Varying a nanobody against an archaeal luciferase domain protein

The surface this nanobody covers runs from a helix bearing leucines and small residues, across a loop, and onto strands rich in charged side chains, many of them acidic. It belongs to a luciferase domain-containing protein from Archaea. Every structure and effect on binding described here comes from computation, not experiment.

The target sequence is: MSLLDMIAGEMLLVPGVEMKDHGDEEIELHVGGKSFAHIHSPDRIELRLPRDLKEVMISQGTVSRSPEVHDREGWVILKLGPRPDLRHIMRILQQSYRFASATV

The starting nanobody, which is the current lead until a variant outranks it, is: EVQLVESGGGLVKPGGSLRLSCAASGFTISSYIMFWFRQAPGKEREFVSAIRRSGRTPYADSVKGRFTISRDNAKNSLYLQMNSLRAEDTAVYYCVTSPFIGGNNRKYWGQGTLVTVSS

Residues are numbered sequentially along each chain, not by an antibody scheme.

Which is predicted to bind more strongly, the current lead or a variant changing proline 58 to histidine? The lead, by a wide margin. Its Pro58, in CDR2, rests against the target's Met1 and Asp5, near the start of the helix. The histidine variant cannot be placed reliably on the target, which suggests that this spot suits a compact side chain.

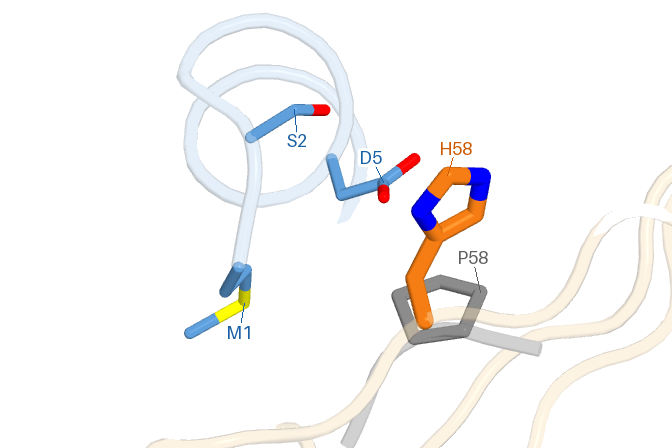
Proline 58 to histidine, with the old side chain in gray, the new one in orange and the target's Met1, Ser2 and Asp5 in blue. Throughout, dashed lines are the polar contacts of just the one model drawn; the description keeps to bonds found in a majority of the models.

Can you change arginine 56 to leucine without worrying about losing binding? No, binding is predicted to drop. In the lead, this CDR2 arginine forms a salt bridge with the target's Asp24. The variant has no dependable modelled position, but leucine cannot pair with a carboxylate, so the missing charge is a plausible cause.

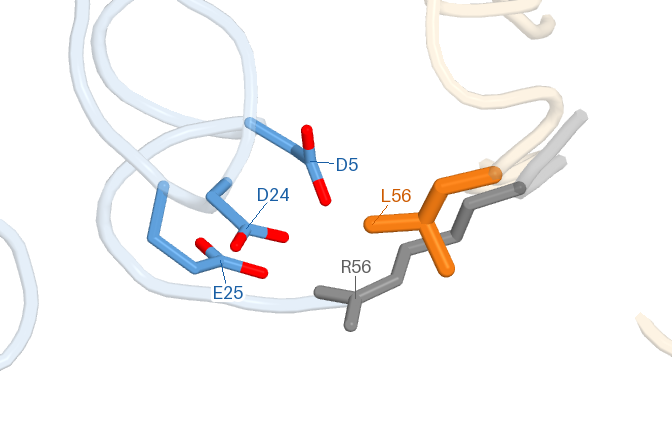
Arginine 56 to leucine, beside the target's Asp5, Asp24 and Glu25.

What does changing serine 98 to lysine do to affinity for the target? It sharply lowers the predicted affinity. Ser98, in CDR3, only grazes the target's Glu18 and Met19, and with lysine there no clear binding arrangement emerges. A nearby glutamate might seem to invite a positive charge, but there may be too little room for so long a side chain.

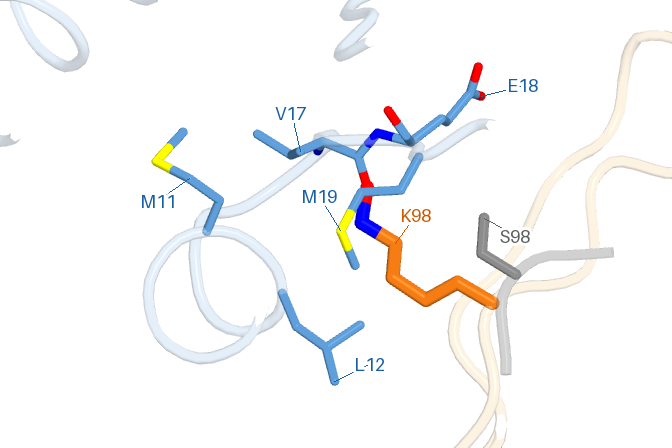
Serine 98 to lysine, with the target's Leu12, Val17, Glu18 and Met19.

Would changing arginine 53 to histidine disrupt binding? Yes, severely, according to the prediction. Arg53, in CDR2, lies against the target's Asp21 and hydrogen bonds to its backbone. The variant's contacts are uncertain, though a shorter, stiffer histidine probably cannot reach the same backbone partner.

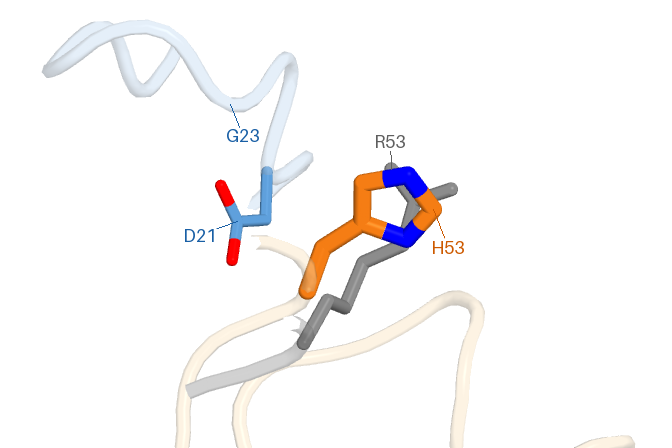
Arginine 53 to histidine, near the target's Asp21 and Gly23.

How does changing arginine 56 to lysine rank against the current lead? The two look equivalent in predicted binding, so the lead stays. Where Arg56 pairs with the target's Asp24, Lys56 pairs with the neighbouring Glu25. The binder's Arg52 also gains a salt bridge to that glutamate, and its Phe100 settles against the target's His30. Set beside the leucine trial, this suggests that a positive charge at position 56 matters more than which acid it meets.

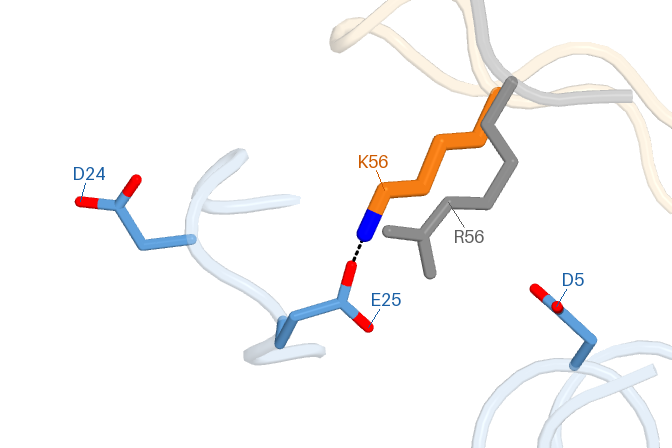
Arginine 56 to lysine, beside the target's Asp5, Asp24 and Glu25.

Could you order a variant changing proline 58 to phenylalanine and expect to keep the lead's binding? No, computed binding falls. Proline sits against the target's Met1 and Asp5, whereas the phenylalanine variant finds no convincing fit. Like histidine, phenylalanine is larger and gives up proline's restraint on the backbone, and either difference could be responsible.

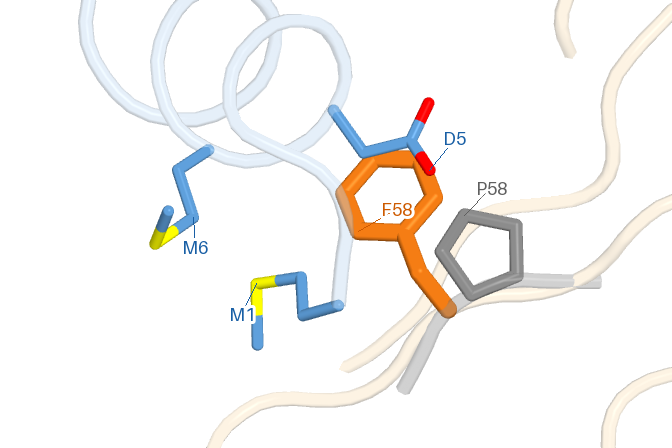
Proline 58 to phenylalanine, with the target's Met1, Asp5 and Met6.

What happens to affinity on changing asparagine 105 to leucine? Predicted affinity rises greatly, and this variant becomes the current lead. Asn105, in CDR3, leans only on the target's Glu18, while Leu105 spreads over Glu18, Met19, Lys20 and His30. Even charged residues have nonpolar stretches, and leucine probably gains by covering them. The improvement comes despite the loss of a hydrogen bond from the backbone of the binder's Arg106 to the target's Glu18.

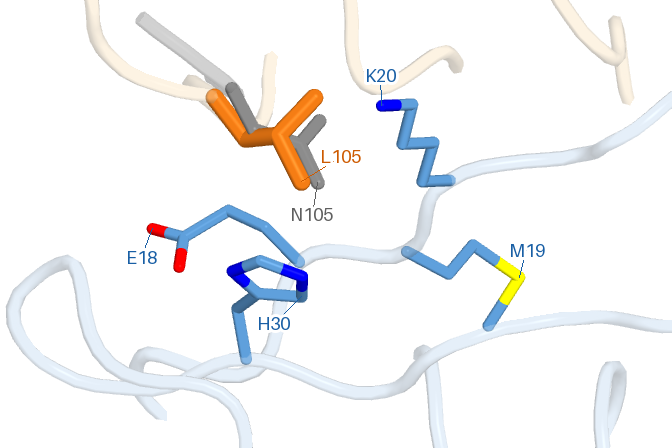
Asparagine 105 to leucine, with the target's Glu18, Met19, Lys20 and His30.

Would binding suffer from changing lysine 107 to tryptophan? Yes, it is predicted to suffer badly. Lys107, in CDR3, lies along the target's Leu12 and hydrogen bonds to the backbone of Leu12, Val14 and Val17, where the helix gives way to a loop. No trustworthy complex results with tryptophan. Its bulky ring presumably cannot replace a small ammonium group that donates hydrogen bonds in several directions.

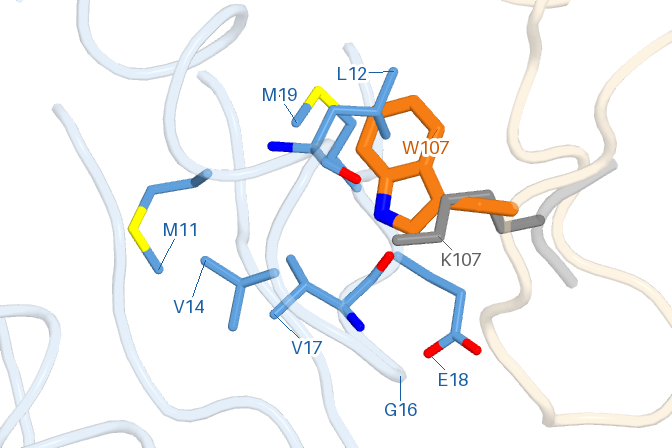
Lysine 107 to tryptophan, laid onto the earlier design's pose, with the target's Leu12, Val14, Gly16 and Val17.

With Leu105 now in place, which should bind more strongly, the current lead or a variant changing proline 58 to phenylalanine? The lead is predicted to be far stronger. Here Pro58 contacts the target's Asp5, and the phenylalanine variant again lacks a well-defined position. The improvement in CDR3 apparently does not make an aromatic ring acceptable at this spot in CDR2.

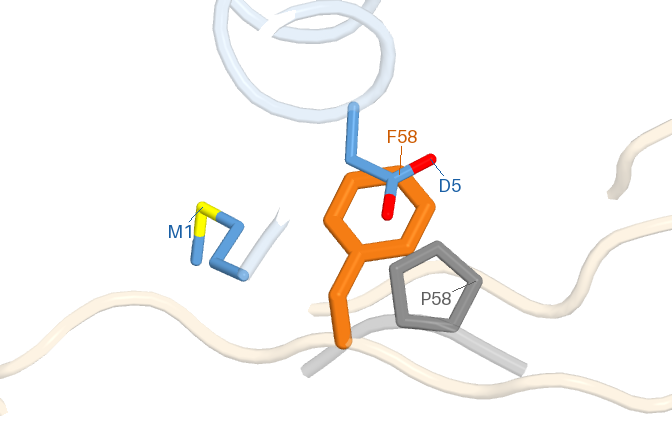
Proline 58 to phenylalanine, near the target's Met1 and Asp5.

Is it safe for binding to change lysine 107 to methionine? No, a steep drop is expected. Methionine is close to lysine in size and might still lie along the target's Leu12, but its side chain cannot donate hydrogen bonds to the backbone of Leu12, Val14 and Val17. Its actual contacts remain unresolved. Since slender methionine and bulky tryptophan both fare poorly, the charged tip seems to be what counts.

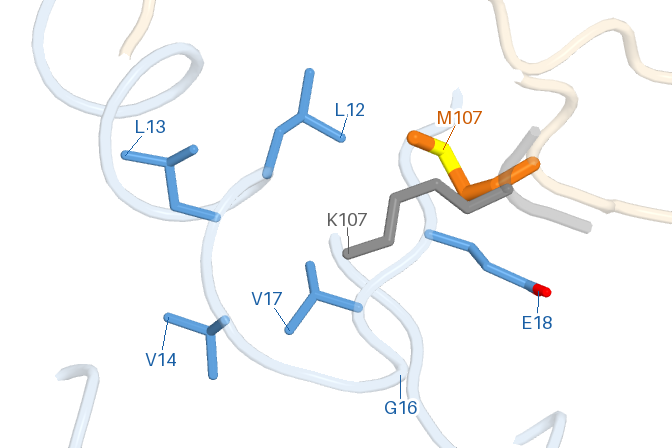
Lysine 107 to methionine, with the target's Leu12, Leu13, Val14 and Val17.

How does affinity respond to changing arginine 52 to isoleucine? Modelled affinity falls a long way. In the current lead, this CDR2 arginine forms salt bridges with the target's Asp5 and Asp21, presses against the latter and hydrogen bonds to the backbone of Asp24. The variant cannot be positioned with any certainty. A short, branched hydrocarbon likely leaves this acidic cluster without its main partner.

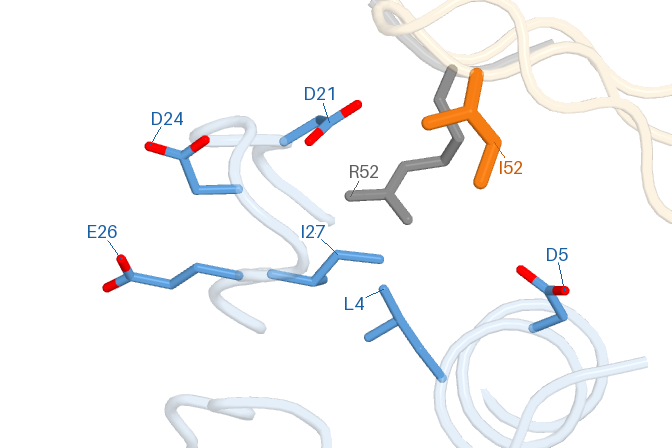
Arginine 52 to isoleucine, among the target's Asp5, Asp21, Asp24 and Ile27.

Would changing serine 98 to tyrosine disturb binding? Yes, the predicted loss is large. In the current lead, Ser98 hydrogen bonds to the backbone of the target's Met19, while the tyrosine variant yields no reliable interface. Tyrosine also has a hydroxyl, but holds it much farther out. Together with the lysine result, this points to a tight space that needs a small residue.

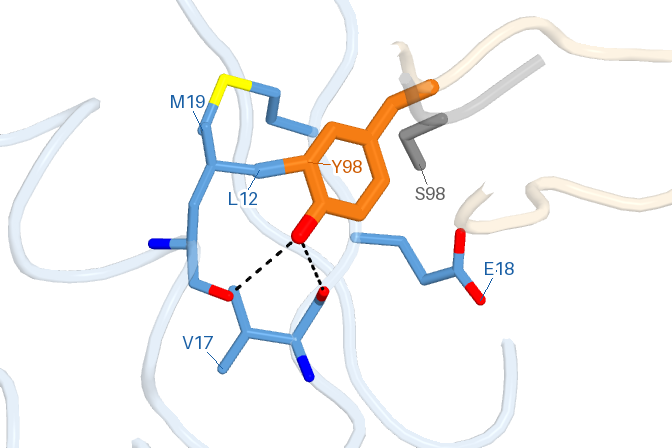
Serine 98 to tyrosine, with the target's Leu12, Val17, Glu18 and Met19.

Which ranks higher for binding, the current lead or a variant changing tyrosine 59 to valine? Neither, as the predictions are about level, and the change is not kept. Both residues at this CDR2 position merely brush the target's Met1, which may be why size matters little. A new contact between the binder's Arg45 and the target's Leu13 brings no evident benefit.

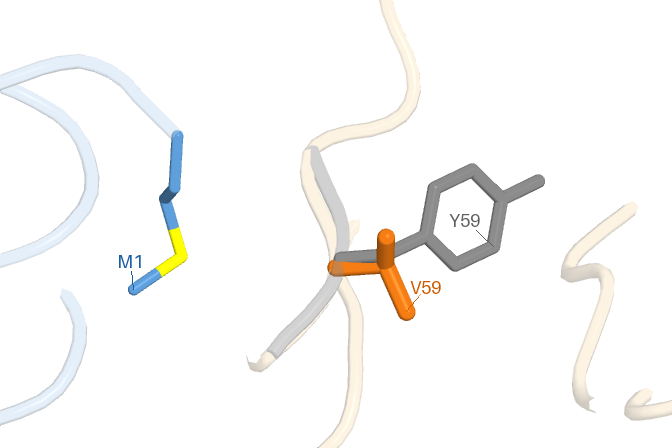
Tyrosine 59 to valine, near the target's Met1.

Can you change phenylalanine 100 to glutamate without giving up binding? Yes, binding is predicted to improve, and the variant becomes the current lead. Phe100, in CDR3, has no consistent contact with the target, whereas Glu100 comes just within reach of the target's Lys20. Attraction between opposite charges may help, although so light a contact makes that explanation tentative.

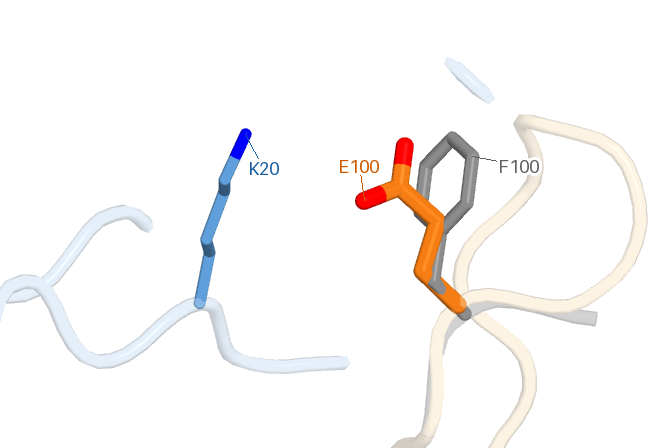
Phenylalanine 100 to glutamate, near the target's Lys20.

What does changing arginine 106 to tyrosine do to affinity? It raises the computed affinity, and the change joins Leu105 and Glu100 in the current lead. Old and new residues at this CDR3 position both only skim the target's Glu18, so their own contacts do not explain the gain. The binder's adjacent Lys107 now also rests on the target's Val17, hinting at an indirect effect on the loop.

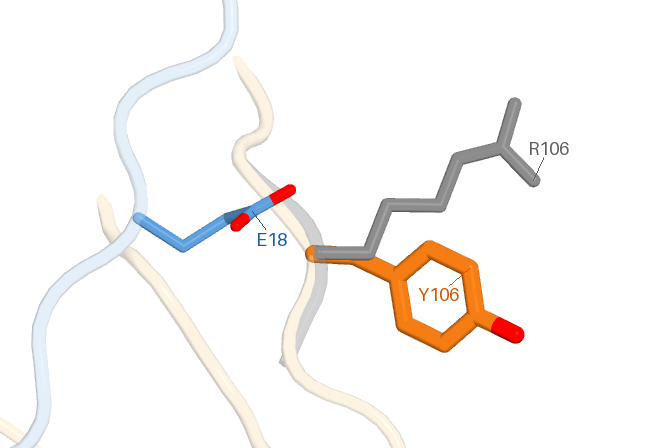
Arginine 106 to tyrosine, near the target's Glu18.

Would changing phenylalanine 35 to valine disrupt binding? Yes, predicted binding is much weaker. Phe35, in CDR1, covers a hydrophobic patch formed by the target's Ala8, Leu12 and Met19, and the valine variant has no settled placement. Valine is hydrophobic too, but is probably too short to span the patch from helix to strand.

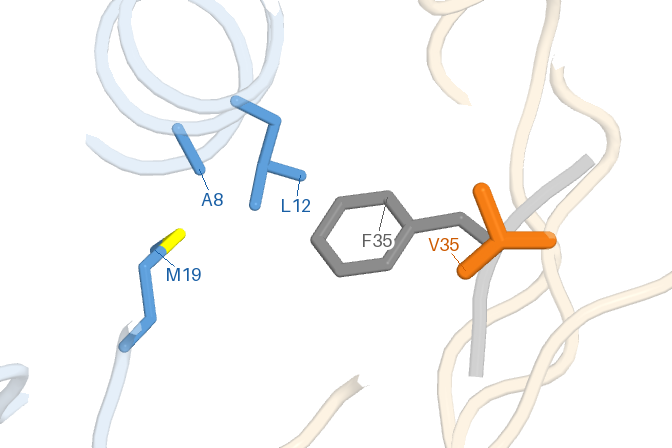
Phenylalanine 35 to valine, with the target's Ala8, Leu12 and Met19.

How does a variant changing isoleucine 33 to valine compare with the current lead? Their predicted binding is much the same, so isoleucine stays. Ile33, in CDR1, touches the target's Met19 and Asp21, and the shorter valine retains only Asp21. The contact with Met19 appears dispensable, perhaps because other binder residues also cover it.

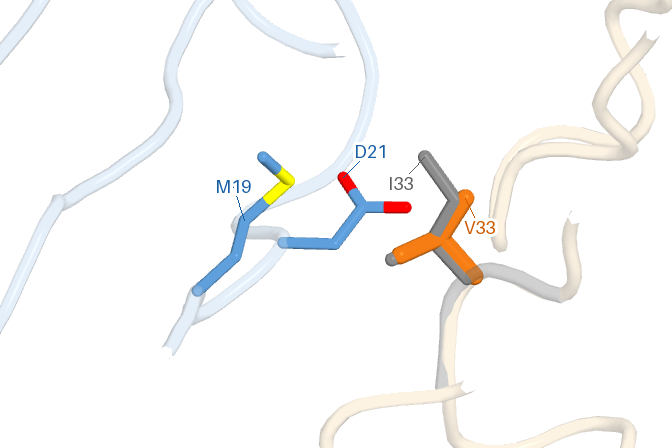
Isoleucine 33 to valine, beside the target's Met19 and Asp21.

Could you change tyrosine 59 to valine in this lead without sacrificing binding? Yes, binding is expected to hold steady, though with no gain the change is not carried forward. Either side chain again makes only glancing contact with the target's Met1, consistent with a position on the fringe of the interface.

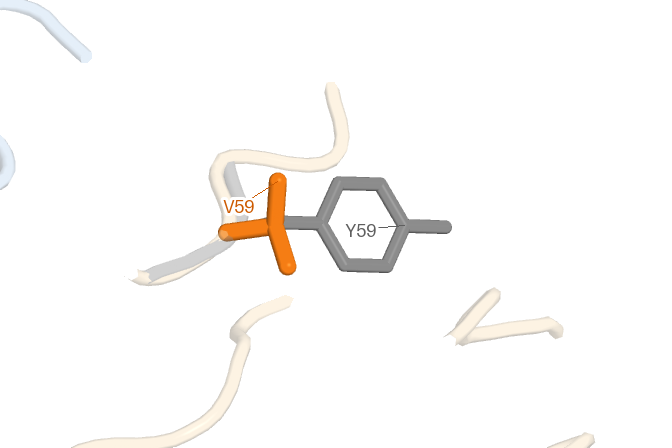
Tyrosine 59 to valine, with no target residue close enough to be drawn.

The best design overall combines asparagine 105 to leucine, phenylalanine 100 to glutamate and arginine 106 to tyrosine, all in CDR3. It is predicted to bind far better than the starting nanobody, and its interface is modelled with confidence. In that model, the binder's Glu100 forms a salt bridge with the target's Lys20, and its Arg56 pairs with the target's Asp5.

Its sequence is: EVQLVESGGGLVKPGGSLRLSCAASGFTISSYIMFWFRQAPGKEREFVSAIRRSGRTPYADSVKGRFTISRDNAKNSLYLQMNSLRAEDTAVYYCVTSPEIGGNLYKYWGQGTLVTVSS

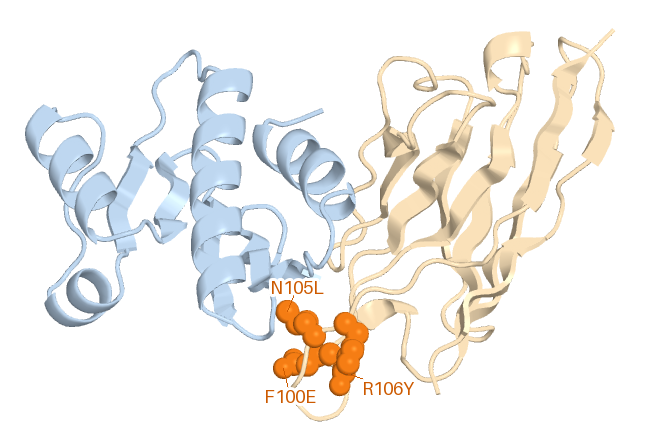
The whole final complex, with the target in pale blue, the binder in pale orange and the side chains that differ from the start as orange spheres.

For this target, the predictions favor a hydrophobic face over the helix and positive charge toward the acidic cluster. The binder's Phe35 supplies a large ring between helix and strand, alongside Phe37, Phe47, Val96 and Trp109, which contact the helix but are not varied here. In CDR2, the predictions favor Arg52 between the target's Asp5 and Asp21, Arg53 at the backbone of the target's Asp21, either arginine or lysine at position 56, and a compact proline at 58.

In CDR3, they favor a small serine at 98 against the strand backbone, lysine at 107 to donate hydrogen bonds where the helix ends, and leucine at 105 to cover the strand surface. Glutamate at 100 and tyrosine at 106 help further, the latter for less clear reasons, while positions 33 and 59 elsewhere in the binder tolerate valine. The changes to avoid, by these predictions, are adding bulk at 58 or 98, shrinking the side chain at 35, and giving up the long, positively charged side chains at 52, 53, 56 or 107.